Scientist: The target is a coiled coil domain-containing protein from Cyanophyceae, possibly just one domain of it, and the binder is a nanobody.

The target sequence is MANKPETKQAYEAKIKAQIDKLNAQIDEMKAKAKQAKADAAINYHKKIEELSTKRDAVKTKFQELQNSSEQAWGDVKVGFEKAWNDLHNAFDSAVSKFK

The starting nanobody is QVQLQESGGGLVQAGGSLRLSCAASGIISNIRNMAWYRQTPGKQRERIAIIGVFSSGEYVDSVKGRFTISRDDAKNTMYLQMNSLIPEDTAVYYCNLGIYEGLEALEFWGRGTQVTVSS

The predicted pose of the binder on its target:
């Protein structure tokens, strides 16, 4: 049995912190894309657009979780975690391209 | 700088249980994942469990259903609950932390803790 069940508020705070960090990382990618040559910039732009779309999907799921009740948020949590995993996998795949 | 310290290893009889802990110290931001590995002499380290910030954990088949990875974010500590232990679980267990620093992936390892399962 876990000694410390996670509250909805604690989970939401963790999400916000992770989204803030991801936003800073995407901003860094945008800065690198501005300095790239034309053909490399096209590829960087595609990756940034993909990540931005997945981040927006995560933000939508976060809003759904924030609006859910204390009794129902566990089900909404599953949808959020799927969206987050999609984003995180895309980020891991993309990060090597921005070296 | 990040340092990891495992604890909870030791000698246990087959069928028994142990809980491993991995305490992280230092400033930890932008966690990518945390994982447990194990290694027997002469073999490469094997990742046996991994957990992300929002995931419930993933396991290799040999420990699935017996081991549970978990996190306590308030304490910066990761756990591995090991139940129904068998002699084949005898190994040095290592905790592993992956982070991003900006766009760079970094990885940190603990020193390891010995688990010995006697028949």
């Amino acid at each position: 049995m876990a000694n410390k069940p996670e509250t909805k508020q604690a989970y939401e705070a963790k999400i916000k912190a992770q989204i803030d960090k991801l936003n800073a990382q995407i901003d860094e990618m945008k800065a690198k894309a501005k300095q790239a040559k034309a053909d490399a910039a096209i590829n960087y732009h595609k990756k940034i657009e993909e990540l931005s779309t997945k981040r927006d999907a995560v933000k939508t799921k976060f809003q759904e979780l924030q609006n859910s009740s204390e009794q129902a948020w566990g089900d909404v949590k599953v949808g959020f975690e799927k969206a987050w995993n999609d984003l995180h996998n895309a980020f891991d795949s993309a990060v090597s391209k921005f070296k | 700088q990040v340092q990891l310290q495992e604890s909870g290893g030791g000698l246990v009889q087959a069928g028994g249980s142990l809980r491993l802990s991995c305490a992280a110290s230092g400033i930890i931001s932008n966690i990518r994942n945390m994982a447990w590995y194990r290694q027997t002499p002469g073999k490469q380290r094997e990742r046996i469990a991994i957990i992300g910030v929002f995931s419930s954990g993933e396991y290799v088949d040999s420990v699935k259903g017996r081991f549970t990875i978990s996190r306590d974010d308030a304490k910066n500590t990761m756990y591995l609950q090991m139940n129904s232990l068998i002699p084949e679980d005898t190994a040095v267990y290592y905790c592993n932390l992956g982070i991003y620093e900006g766009l760079e992936a970094l990885e940190f390892w603990g020193r390891g803790t010995q688990v010995t399962v006697s028949s």

Where is the site?

Colleague: It is mostly helical. Counting sequentially along each chain, without antibody numbering, the nanobody's CDR2 lies near the target's Lys14 and Trp84, CDR1 near Lys21 and His88, and CDR3 near Gln25 and Phe91. Every structure and binding outcome here is computed rather than measured.

Scientist: What does G102T do in CDR3?

Colleague: Predicted binding is far weaker. The binder's Gly102 makes a backbone hydrogen bond to the target's Gln25, whereas the threonine variant cannot be placed reliably. A side chain that branches next to the backbone may not suit this loop's shape. The starting design remains the baseline.

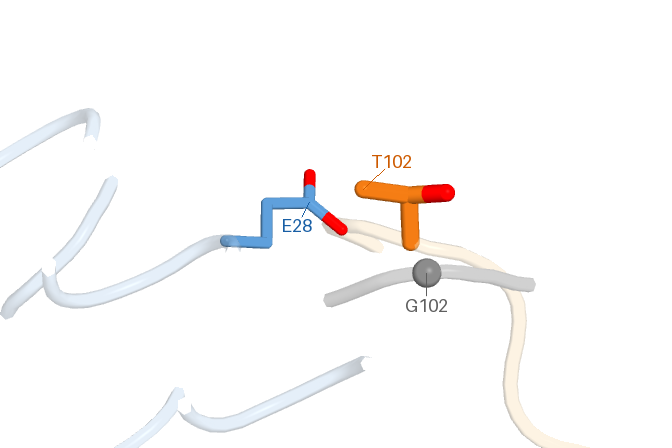
G102T laid onto the earlier pose near target Glu28, with the old side chain gray, the new one orange and target residues blue. The close-ups each come from a single predicted structure, whose polar contacts are dashed; the text counts only contacts that most of the models share.

Scientist: And L103D, one residue along?

Colleague: It is expected to hurt badly and is dropped. The binder's Leu103 rests against the target's Gln25, Glu28, Met29, Lys32, Phe91 and Val95; with aspartate, no dependable pose emerges. Putting a negative charge on a partly hydrophobic surface beside Glu28 is probably costly.

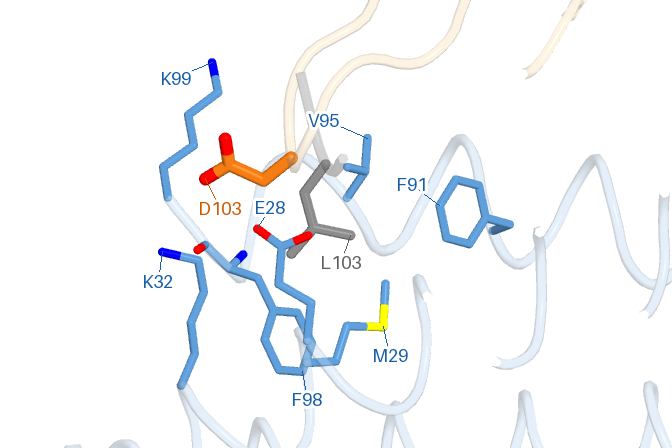
L103D laid onto the earlier pose, with target residues including Glu28, Met29, Phe91 and Val95.

Scientist: How does Y100R fare, also in CDR3?

Colleague: Predicted affinity decreases sharply, so tyrosine stays. The binder's Tyr100 lies against the target's Phe91 and Val95 and hydrogen-bonds to Asp92. Arginine keeps both neighbors and forms a salt bridge to Asp92, as does the binder's Arg32. Those contacts don't explain the loss, though a flat ring may cover this surface better than a flexible, charged chain.

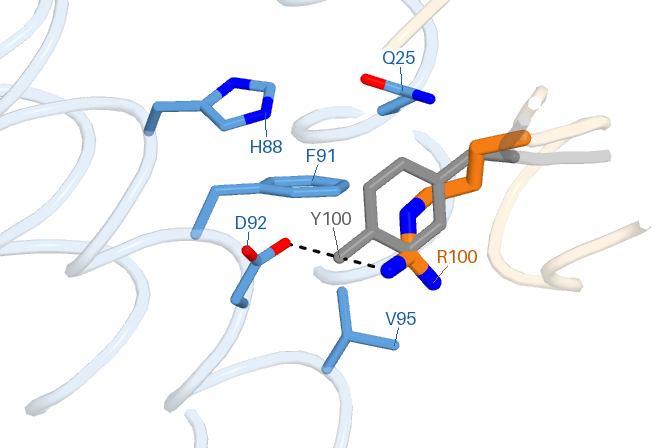
Y100R with target residues including Phe91, Asp92 and Val95.

Scientist: What about L103F?

Colleague: Predicted binding is stronger, and this variant becomes the baseline. The pose shifts: phenylalanine keeps leucine's contacts with the target's Met29 and Lys32 but trades the others for Tyr44, Lys47 and Ile48. The larger ring plausibly suits these hydrophobic residues and the carbon chains of the lysines. Elsewhere, the binder's Arg32 gains a salt bridge to target Asp92, and its Tyr100 touches target His88 and hydrogen-bonds to that residue's backbone. The binder's Asn30 leaves target Lys21.

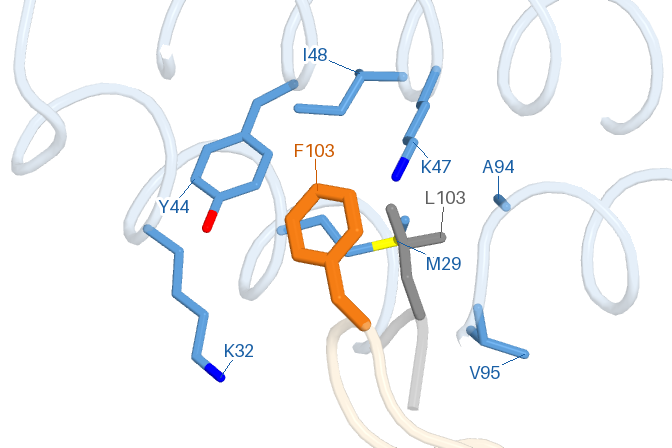
L103F with the old binder laid onto the new pose, near target residues including Met29, Tyr44 and Ile48.

Scientist: What happens with I31Y in CDR1?

Colleague: The predicted effect is strongly negative, and the baseline stands. The binder's Ile31 only grazes the target's Gln18 and His88, and tyrosine makes no consistent target contact. So small a contact change doesn't account for the result; perhaps isoleucine supports the loop's shape.

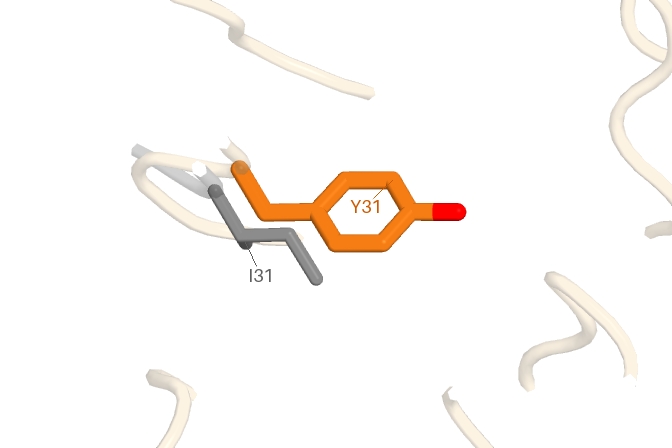
I31Y, with no target residue close enough to be drawn.

Scientist: And F103W, back in CDR3?

Colleague: Predicted affinity is about unchanged. Tryptophan keeps all of phenylalanine's side-chain contacts, reaches the target's Phe98 and hydrogen-bonds to the backbone of Met29. The binder's Tyr100 also settles against target Asp92. There seems to be room for either ring, but the extra contacts bring no clear gain, so Phe103 stays.

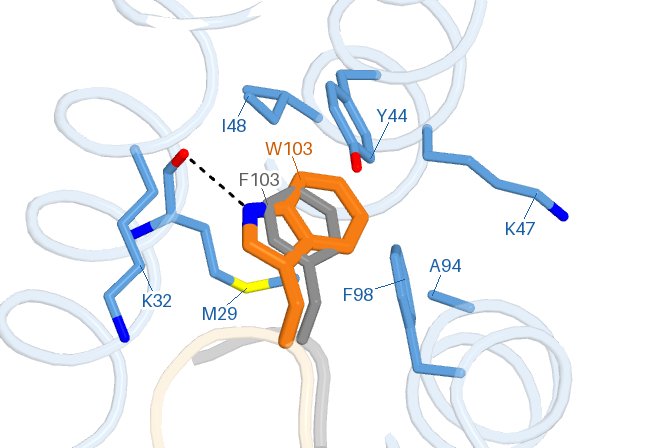
F103W with target residues including Met29, Tyr44, Ile48 and Phe98.

Scientist: What does N30L do in CDR1?

Colleague: It is predicted to strengthen binding. In the baseline, the binder's Asn30 hydrogen-bonds to the target's Gln25. Leucine gives that up and nestles against Lys21, Leu22, Trp84 and Phe91, while the binder's Arg32 gains a backbone hydrogen bond with target His88. Covering that hydrophobic patch is probably worth more than the polar contact. The baseline now carries L103F and N30L.

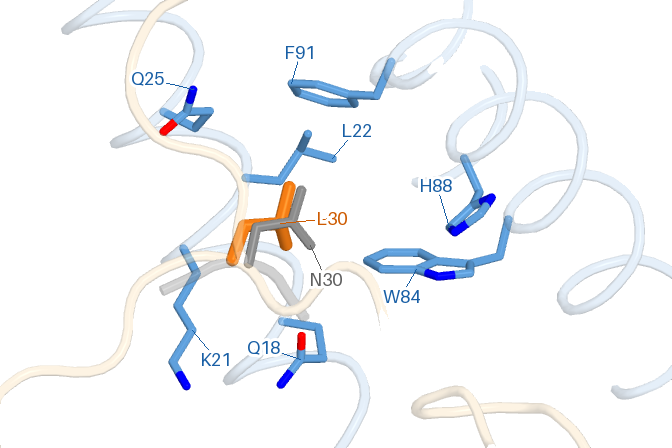
N30L with target residues including Lys21, Leu22, Trp84 and Phe91.

Scientist: How about L30R at the same position?

Colleague: Predicted binding is weaker, so leucine is kept. Arginine still touches the target's Lys21 and Leu22 and hydrogen-bonds to Gln25, but loses Trp84 and Phe91. Three hydrogen bonds also disappear: from the binder's Ile28, Arg32 and Tyr100 to the target's Lys21, His88 and Asp92, respectively. As with asparagine, bonding to Gln25 seems a poor substitute for reaching the aromatic rings.

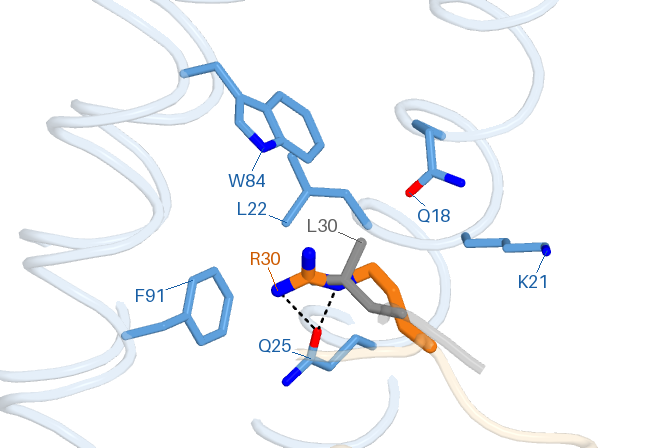
L30R with target residues including Lys21, Leu22, Gln25 and Trp84.

Scientist: What is the effect of F54Y in CDR2?

Colleague: Predicted affinity decreases greatly, and the mutation is dropped. The binder's Phe54 sits among the target's Tyr11, Lys14, Ile15, Gln18, Phe80 and Trp84. Tyrosine keeps Ile15, Phe80 and Trp84 and touches Glu81, but loses the other three. The binder's Val53 also stops leaning on target Lys14. The pocket may be too snug or too nonpolar for an added hydroxyl.

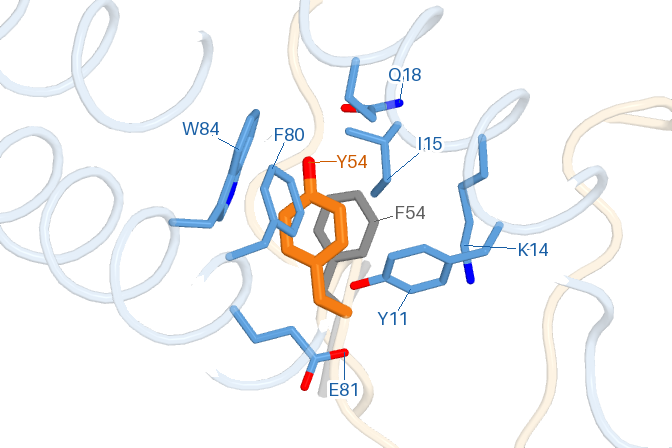
F54Y with target residues including Tyr11, Ile15, Phe80 and Trp84.

Scientist: And I28Y in CDR1?

Colleague: The predicted effect is roughly neutral, leaving the baseline as it is. The binder's Ile28 makes a backbone hydrogen bond with the target's Lys21, which tyrosine merely brushes. Neither that bond nor this side chain appears decisive.

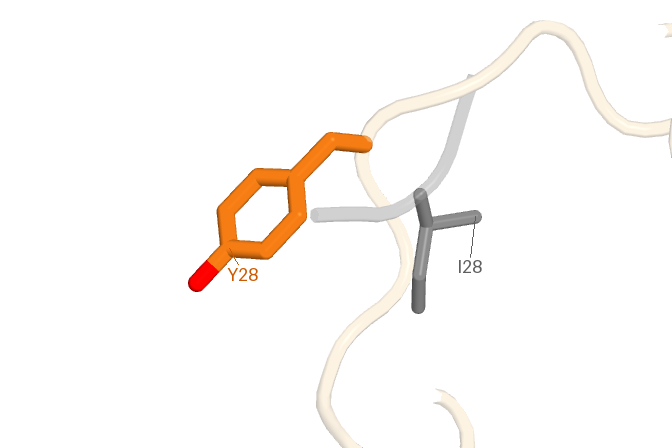
I28Y, with no target residue close enough to be drawn.

Scientist: What comes of F54H?

Colleague: It is predicted to weaken binding considerably, so Phe54 stays. The nanobody takes a different pose, in which histidine touches the target's Val78 and hydrogen-bonds to Glu81, with none of phenylalanine's contacts left. A smaller, more polar ring probably cannot hold the hydrophobic pocket.

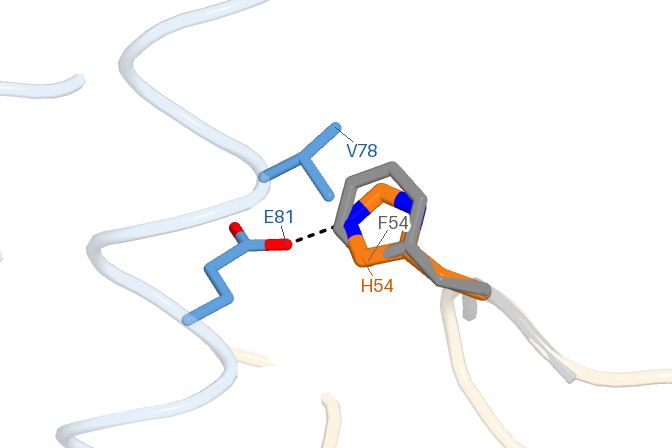
F54H with the old binder laid onto the new pose, near target Val78 and Glu81.

Scientist: How does G102N compare with the baseline?

Colleague: Predicted binding is about the same, and glycine is kept. Asparagine preserves the backbone hydrogen bond to the target's Gln25 and adds contact with Lys32. The binder's Leu30 loses target Lys21, while its Glu101 no longer sits near the like-charged target Glu28. So a side chain can fit here. Asparagine adopts glycine-like backbone shapes more readily than threonine, which may explain their difference, although threonine is tested on the starting design.

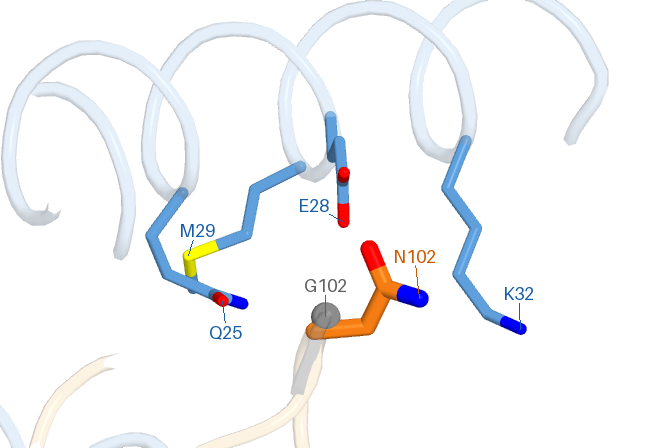
G102N with target Gln25, Glu28, Met29 and Lys32.

Scientist: What about I28L?

Colleague: Predicted affinity hardly moves, so isoleucine remains. Like tyrosine, leucine loses the backbone hydrogen bond and only skims the target's Lys21. This suggests a tolerant position at the edge of the interface.

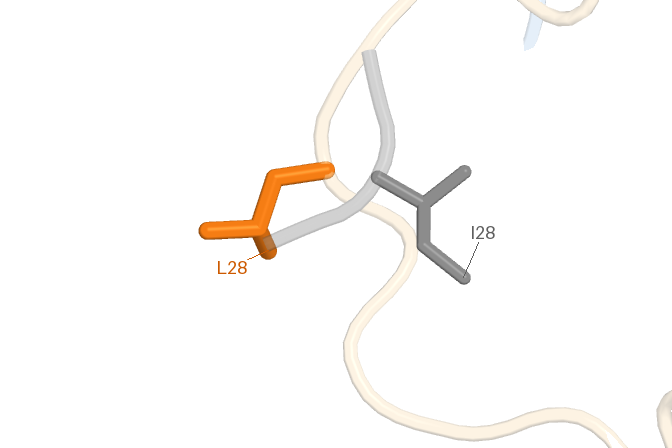
I28L, with no target residue close enough to be drawn.

Scientist: And F54W?

Colleague: The predicted effect is large and negative, and the baseline holds. Of phenylalanine's neighbors on the target, tryptophan keeps only Trp84, and it picks up Glu81. It is probably too bulky to sit in the pocket. Together with tyrosine and histidine, it suggests that being aromatic is not enough here: size and polarity must match too.

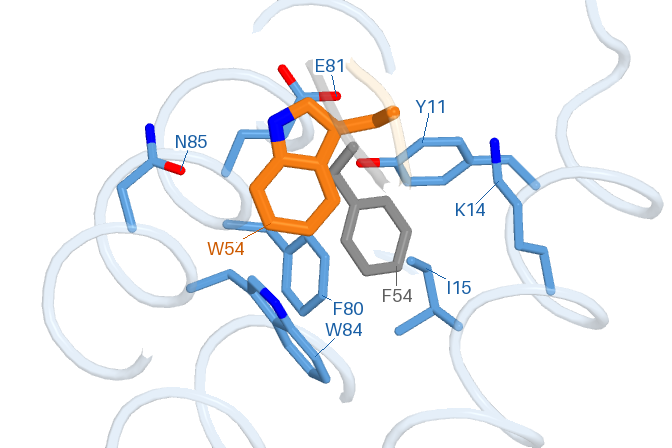
F54W with target residues including Tyr11, Phe80, Glu81 and Trp84.

Scientist: What does E104T do in CDR3?

Colleague: It is expected neither to help nor to hurt appreciably, and it is not kept. Both glutamate and threonine make only glancing contact with the target's Val95 and Ser96, so the charge seems to matter little. The binder's framework Asp73 comes near the like-charged target Glu6, with no evident net cost.

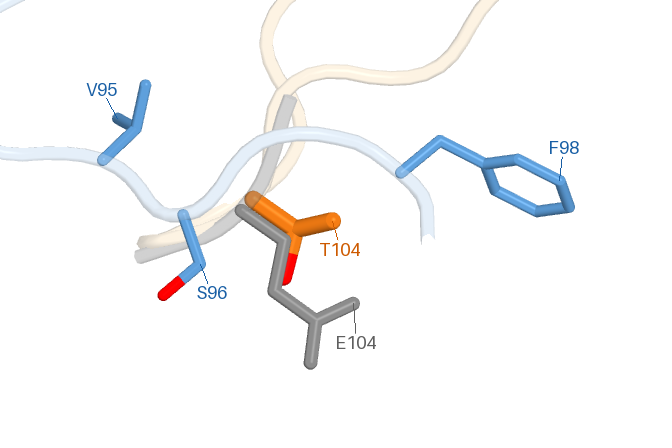
E104T with target Val95, Ser96 and Phe98.

Scientist: And R32A in CDR1?

Colleague: Predicted binding is essentially unchanged, so arginine stays. The binder's Arg32 has a backbone hydrogen bond with the target's His88 and a salt bridge to Asp92, but also lies near the positive Lys97. Alanine keeps only the backbone bond, and the binder's Ile28 loses its bond to target Lys21. Losing an attraction and a repulsion together may roughly cancel out.

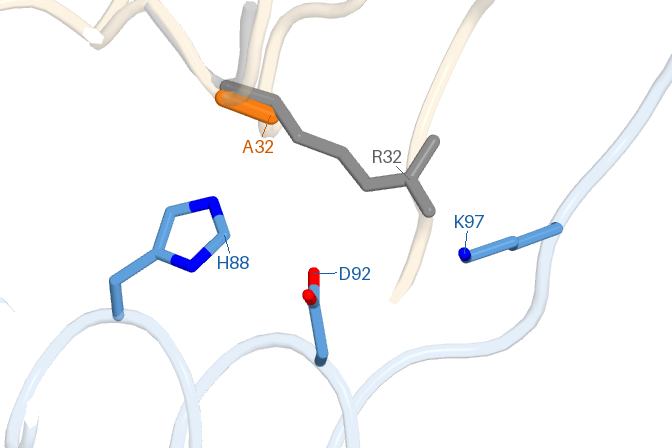
R32A with target His88, Asp92 and Lys97.

Scientist: Which design comes out best overall?

Colleague: The one carrying L103F and N30L. Its predicted binding is far stronger than the starting design's, though confidence in the modelled interface is only moderate.

Its sequence is QVQLQESGGGLVQAGGSLRLSCAASGIISLIRNMAWYRQTPGKQRERIAIIGVFSSGEYVDSVKGRFTISRDDAKNTMYLQMNSLIPEDTAVYYCNLGIYEGFEALEFWGRGTQVTVSS

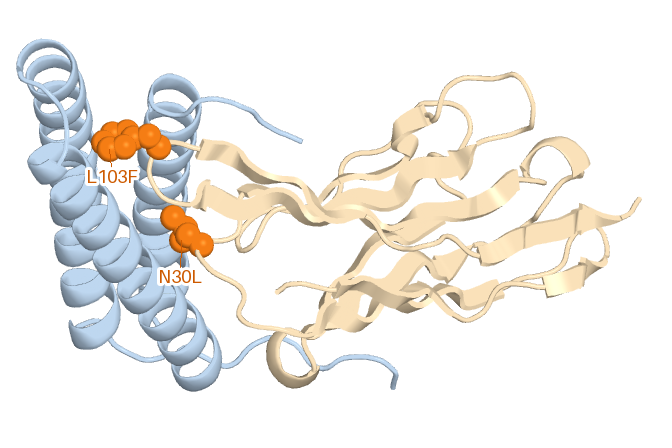
The whole final complex, with the target pale blue, the binder pale orange and the side chains changed by N30L and L103F as orange spheres.

Scientist: So what does this target want from a binder?

Colleague: The predictions favor hydrophobic side chains fitted to separate patches. Binder position 54 prefers phenylalanine, in the pocket around the target's Tyr11, Ile15, Phe80 and Trp84. Position 30 favors leucine against the target's Leu22, Trp84 and Phe91. Position 103 takes a large ring, phenylalanine or tryptophan, against the target's Met29, Tyr44 and Ile48. At position 100, tyrosine is favored over arginine, covering the target's Phe91 and Val95 while hydrogen-bonding to Asp92.

They also favor glycine or asparagine at binder position 102 and keeping Ile31, while positions 28, 32 and 104 tolerate the substitutions tried. The things to avoid are charged replacements at 30, 100 and 103, a larger or more polar ring at 54, threonine at 102 and tyrosine at 31. On this surface, an extra salt bridge or hydrogen bond counts for less in the predictions than a well-fitted hydrophobic side chain.